Mutating a minibinder against a Nitrososphaera Roadblock/LAMTOR2 protein

The target was a Roadblock/LAMTOR2 domain-containing protein from Nitrososphaera.

Target sequence: MAEAKQFCADVLALDPSIRFAGVADSTGMSVHFVYRDGLVPLLSQEETVKSMLQAVLRSGTRVTLENKLGECAYTLSLYKKVKRVTIPLRPPTTSRPNAILMISLDANVNHDAVIDGKVMPFLQQARLEL

Starting binder: MDFYEEIMRLKREFDASGDDEEKFYLAVQILDLQDDYLDRNESNPAVSAEEFKTVVRAAKEANDFIVEYLKRNQ

Predicted starting complex, target first:
Amino acid sequence: MAEAKQFCADVLALDPSIRFAGVADSTGMSVHFVYRDGLVPLLSQEETVKSMLQAVLRSGTRVTLENKLGECAYTLSLYKKVKRVTIPLRPPTTSRPNAILMISLDANVNHDAVIDGKVMPFLQQARLEL
Amino acid sequence: MDFYEEIMRLKREFDASGDDEEKFYLAVQILDLQDDYLDRNESNPAVSAEEFKTVVRAAKEANDFIVEYLKRNQ
């Protein structure tokens, strides 16, 4: 496995508004995440793991529709205190994702600027093997 | 309804089946119940991460089968 925790740290470093970056594989066996230095997490560690596993389930449902709708680029959930984004991670050899990347952002940031401007271009260059 | 138990029951039937059309039908039922499972249990602190991992694995196998079945029958 490429260093999943280092991958999360690299994503976190892309913008100061990124609060959290986590990766879970499509089986749920591998869950890794990091928080921004000095941040007091809003969720417990178990709540975070469960939330990521729930996102894996939802991502799996979306994959069954992709032959009709095209590939899901990401999903966005807007909470009063945070913005959350889930991005399917796709190996270059298949169109089917084998993991998700979850990002949380400060609530007041322009999420388009961060996700489309920094995160998605980073993912085009980066490789994560799970 | 206990959606966890229903998903696991359908998964056992899916695993035991040797007929691709039957497996597809079972996998679609698992997919439908996974949404109900999420709606019931998303905020439920009594449901452990280990239970969610078990559901994730079952759902992945069902979803993979659906994708492959649709690809083969196109």

All structures and changes in binding described here came from prediction, not experiment.

1. L38→M, in the binder's second helix, scored far below the starting design, which remained the incumbent. The leucine had nestled against target Q54, L57 and R58, whereas methionine reached only Q54. Binder L31 and Q34 also lost their contacts with target T61. A compact, branched side chain probably seated this helix better than a flexible one.

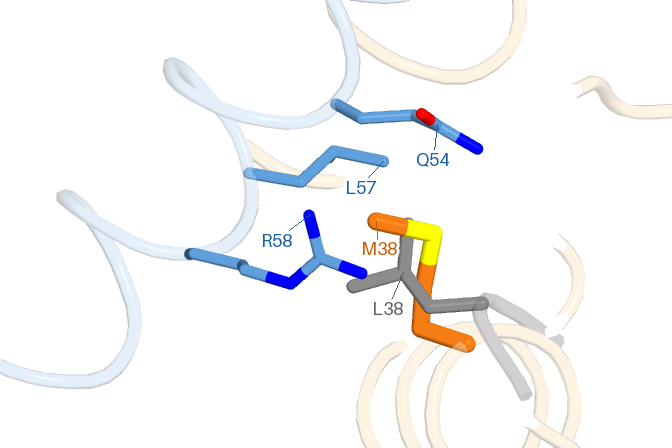
L38→M beside target Q54, L57 and R58, with the old side chain gray, the new one orange and target residues blue. The close-ups each come from a single predicted structure, whose polar contacts are dashed; a bond that most other predictions lack is treated as absent in the text.

2. D64→Q, in the third helix, also scored far below the incumbent. The aspartate had formed a salt bridge with target R96, and with neutral glutamine the binder could not be placed reliably. Glutamine can hydrogen-bond to arginine, so the missing charge was the likely problem.

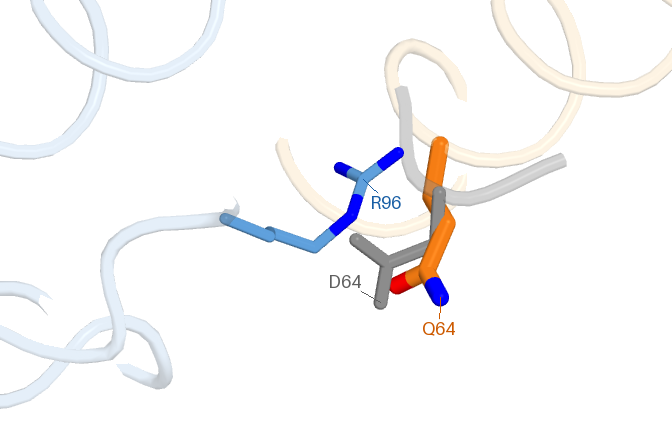
D64→Q with target R96.

3. D39→E, in the second helix, scored about level with the incumbent and was not kept. Neither acid made a lasting contact with the target. Elsewhere, binder E68 lost its salt bridge to target R96 and binder K60 came near that like-charged arginine, at no apparent net cost.

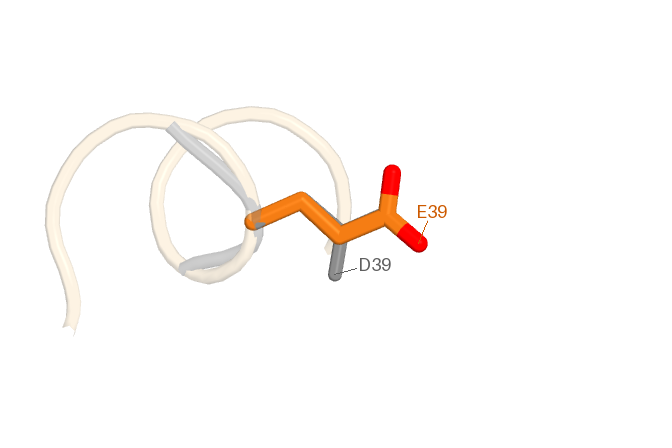
D39→E, with no target residue near enough to draw.

4. With L38→Y, the design scored far below the incumbent. Tyrosine left target L57 and R58 to lie against K50, S51 and Q54, and the binder shifted. New hydrogen bonds to target E47, K50 and Q54 appeared, but binder L31 and Q34 lost their hold on target T61. The ring was presumably too large for the leucine's site.

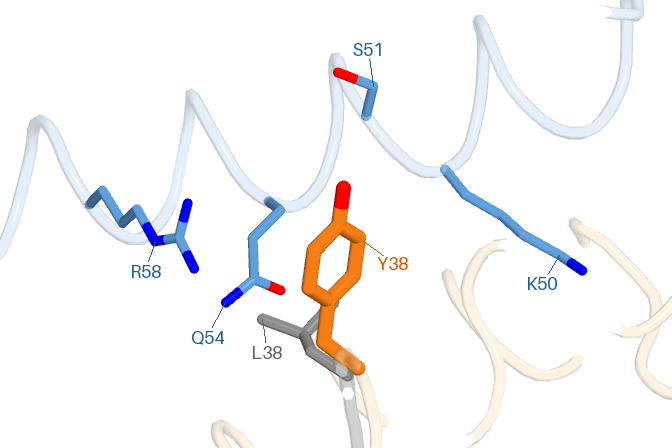
L38→Y with target K50, S51, Q54 and R58, the old binder superposed on the new pose.

5. V47→D + A49→E + V67→D scored far below the incumbent and gave no dependable binding mode. Binder V47, in the loop between the second and third helices, had made a backbone hydrogen bond to target K50. In the third helix, A49 had grazed a patch that included target E46, and V67 had rested on target V63, T64 and R96. Burying a charge at 67 or putting an acid near target E46 could each have hurt, but the mutations were not tested separately.

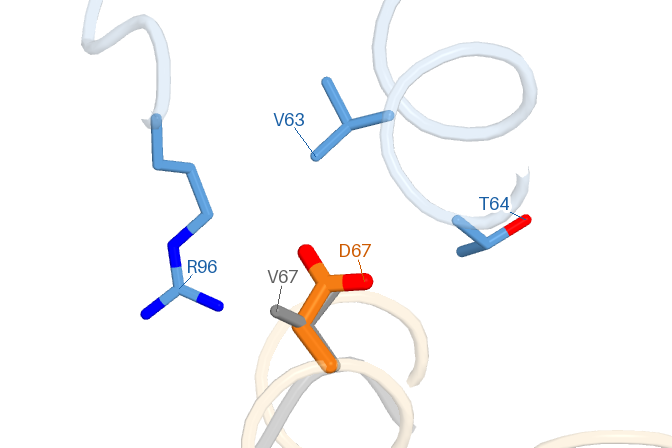
V67→D with target V63, T64 and R96, the variant superposed on the earlier pose.

6. L38→S scored far below the incumbent, leaving the binder's position uncertain. Serine is small and polar, and probably could not fill the space against target Q54, L57 and R58. Taken with methionine and tyrosine, it suggested that this site needed both the shape and the hydrophobicity of leucine.

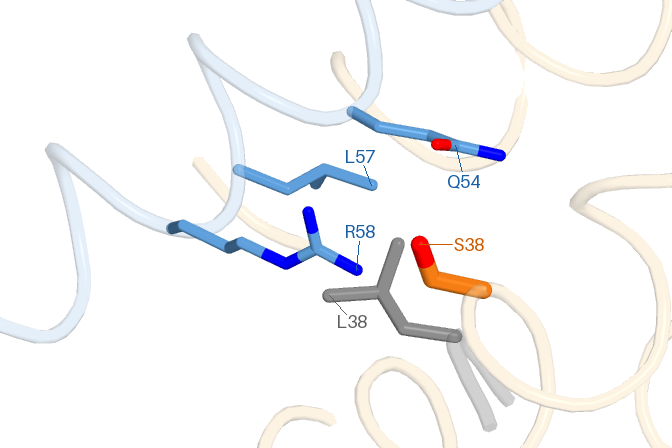
L38→S beside target Q54, L57 and R58.

7. The third-helix mutation F52→R scored far below the incumbent. The phenyl ring had lain across target K50, L53 and Q54, and with arginine no convincing complex emerged. Losing that flat nonpolar surface, while bringing a positive charge near the target's lysine, would plausibly account for it.

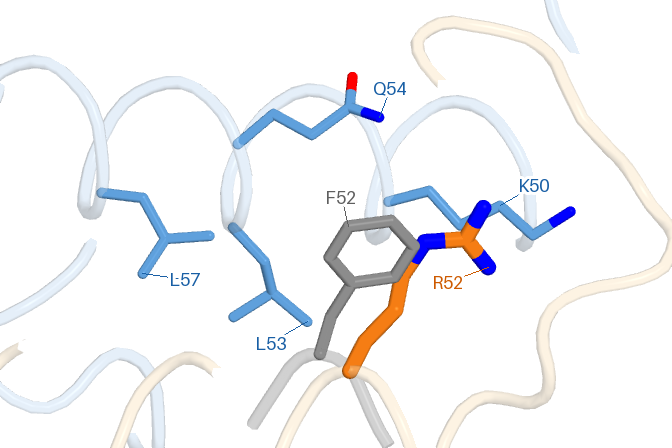
F52→R among target K50, L53, Q54 and L57.

8. In the binder's loop, E42→I scored far below the incumbent. Glutamate had paired with target R58 while its backbone hydrogen-bonded to target Q54. The isoleucine variant had no trustworthy placement, perhaps because it could not form the salt bridge that helped tether the loop.

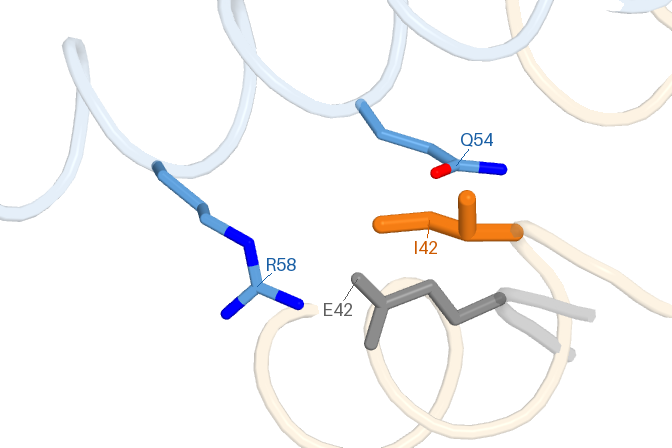
E42→I with target Q54 and R58, the variant overlaid on the earlier pose.

9. K53→Q, in the third helix, scored above the incumbent and replaced it. Glutamine kept the lysine's contact with target L53 and added a hydrogen bond to the backbone of target G28, a likely source of the gain. The backbone of binder P45 also bonded to target K50, while binder Q34 traded its hydrogen bond to target T61 for a packing contact.

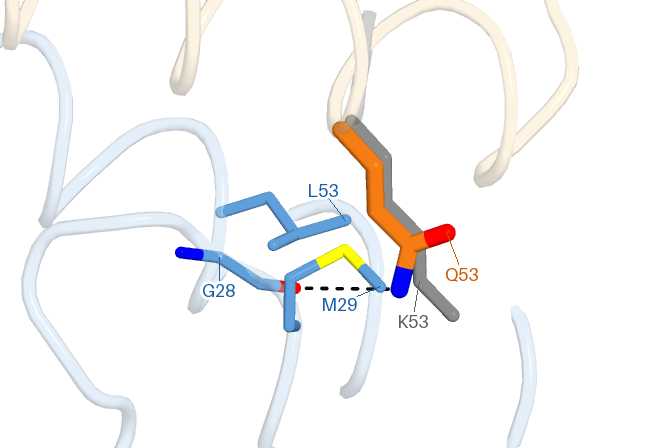
K53→Q with target G28, M29 and L53.

10. Made on the new incumbent, V56→L scored far below it. The binder's valine had fitted among target T27, L53, V56 and L57, and with leucine the complex could not be modelled with confidence. Both residues are hydrophobic, so the pocket under this part of the third helix seemed to lack room for a longer side chain.

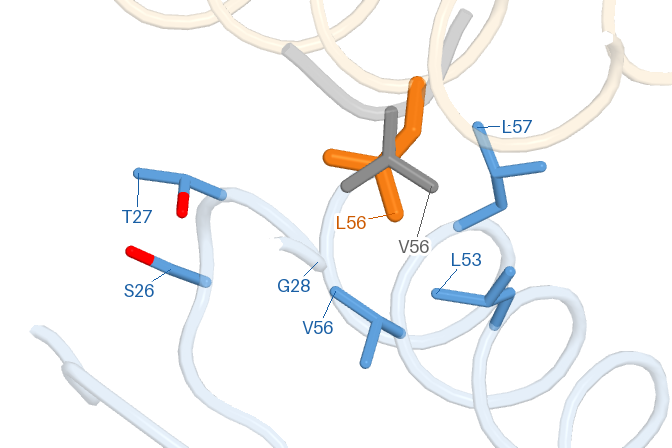
Binder V56→L among target T27, L53, V56 and L57.

11. The loop mutation V47→N scored far below the incumbent. The backbone hydrogen bond to target K50 survived, and binder Q74 even gained a contact with target N67, so the contacts did not explain the drop. Valine may have helped hold the binder's own loop in shape.

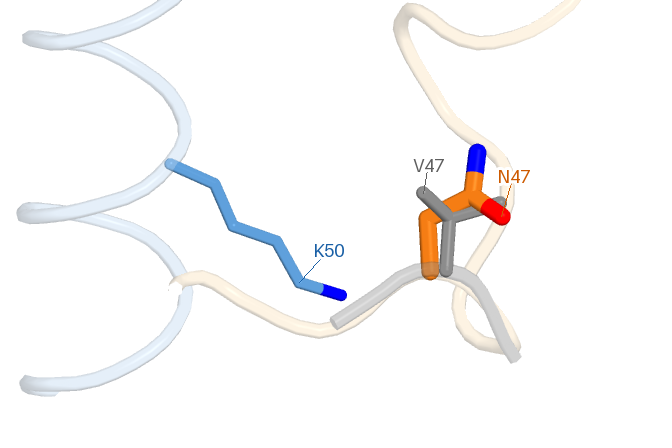
V47→N next to target K50.

12. Late in the third helix, I66→W scored far below the incumbent. Tryptophan still touched target T64, as isoleucine had, but binder L31 and N63 no longer did, and binder P45 lost its backbone bond to target K50. The bulky indole may have pushed its neighbours off the surface.

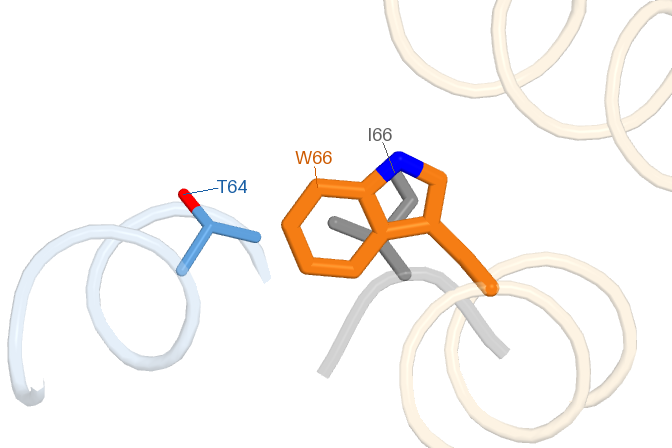
I66→W against target T64.

13. E68→D, also in the third helix, scored above the incumbent and was carried forward with K53→Q. Both acids formed a salt bridge with target R96, so the contacts offered no clear reason. The shorter side chain may have given up less freedom in making the same pair.

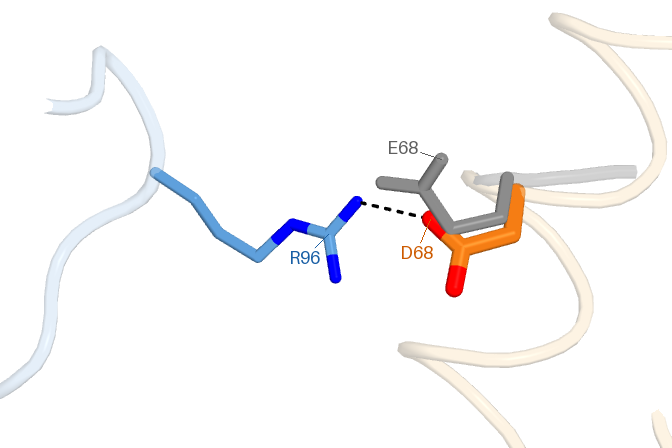
E68→D with target R96.

14. Together, S48→T + A49→I + L70→E scored above the incumbent, and all three were kept. Near the start of the third helix, alanine had only skimmed the surface, whereas isoleucine settled against target E46, V49 and K50. Binder positions 48 and 70 stayed marginal, near target K50 and N67 respectively. Elsewhere, binder D35 gained a salt bridge to target R58, and binder Q53 and R57 picked up contacts with target M29 and T27 respectively. The larger nonpolar surface at 49 was a plausible contributor, though no variant isolated it.

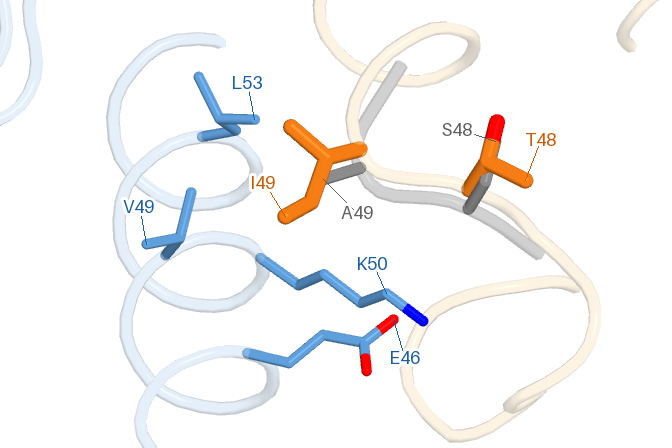
A49→I + S48→T with target E46, V49, K50 and L53.

15. N44→Y + P45→D + R57→V scored below the incumbent. In the loop, tyrosine lay against target K50 and Q54 and hydrogen-bonded to both, where asparagine had only brushed K50. However, binder position 45 lost its backbone bond to K50, and valine at 57 kept target T27 but not M29. The salt bridge from binder D35 to target R58 and the backbone bond from binder E42 to target Q54 also went. The losses apparently outweighed the gains, though no single mutation could be blamed.

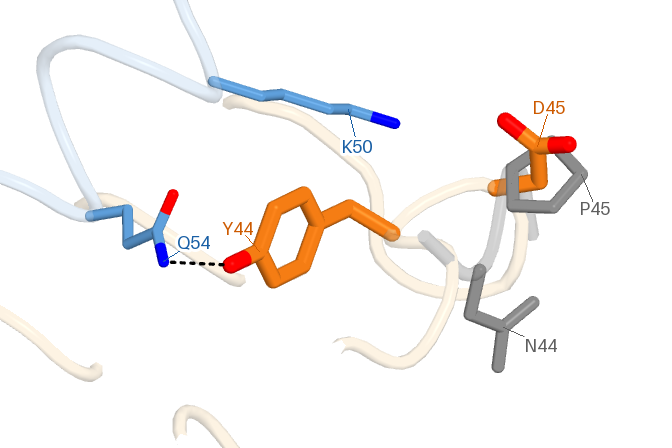
N44→Y + P45→D beside target K50 and Q54.

16. Y37→H + E42→S + Q74→L scored far below the incumbent. In the second helix, histidine exchanged the tyrosine's packing against target L57 for a hydrogen bond to target Q54. Serine lost the glutamate's links to target Q54 and R58, and terminal position 74 had no stable contact before or after. Binder D35 and V55 also let go of target R58 and L57 respectively. The result was consistent with a need for glutamate at 42, as in trial 8, but uncovering target L57 could also have mattered.

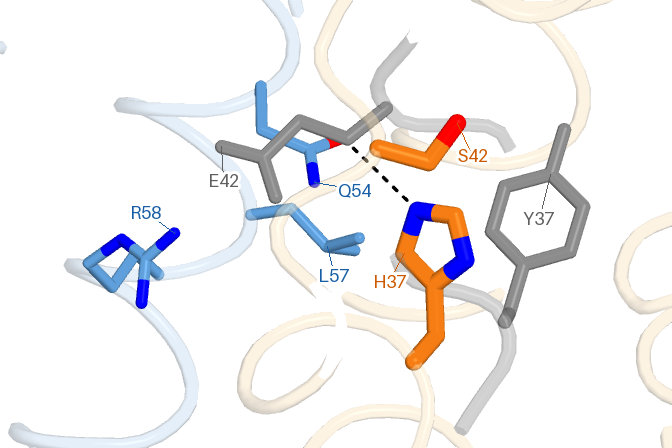
E42→S + Y37→H with target Q54, L57 and R58.

The best design came from trial 14 and carried S48→T + A49→I + K53→Q + E68→D + L70→E. It scored far above the starting binder, and its interface was predicted with confidence.

Final binder: MDFYEEIMRLKREFDASGDDEEKFYLAVQILDLQDDYLDRNESNPAVTIEEFQTVVRAAKEANDFIVDYEKRNQ

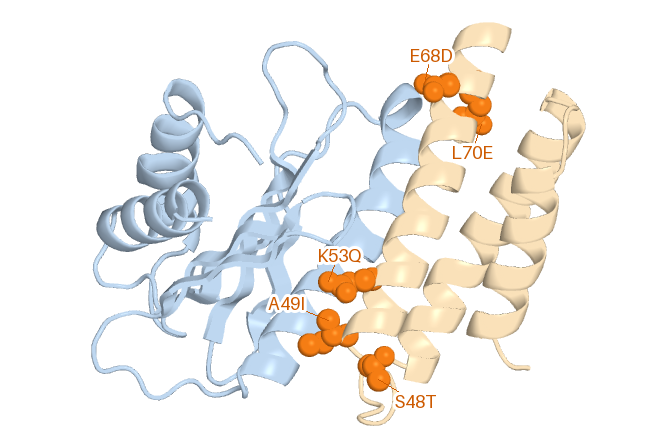
The final complex, with the target pale blue, the binder pale orange and the side chains that differ from the start as orange spheres.

The predictions favored a closely fitted nonpolar face against the target helix bearing K50, L53, Q54 and L57, built on leucine at binder position 38, phenylalanine at 52 and valine at 56. Binder Y37, I49 and V67 extended that face, although they were changed only in combinations. Valine was preferred to asparagine at loop position 47, and isoleucine to tryptophan at 66.

Around this core, the predictions favored acids facing the target's arginines: binder E42, accompanied by D35 and D39, at target R58, and aspartates at 64 and 68 at target R96. Glutamine at binder position 53 suited the backbone of target G28. The changes to avoid, for predicted binding, were resizing or reshaping the side chains at 38 and 56, putting charge into the nonpolar face and removing the acid at 42 or 64. Extra hydrogen bonds did not rescue designs that gave up established packing or salt bridges.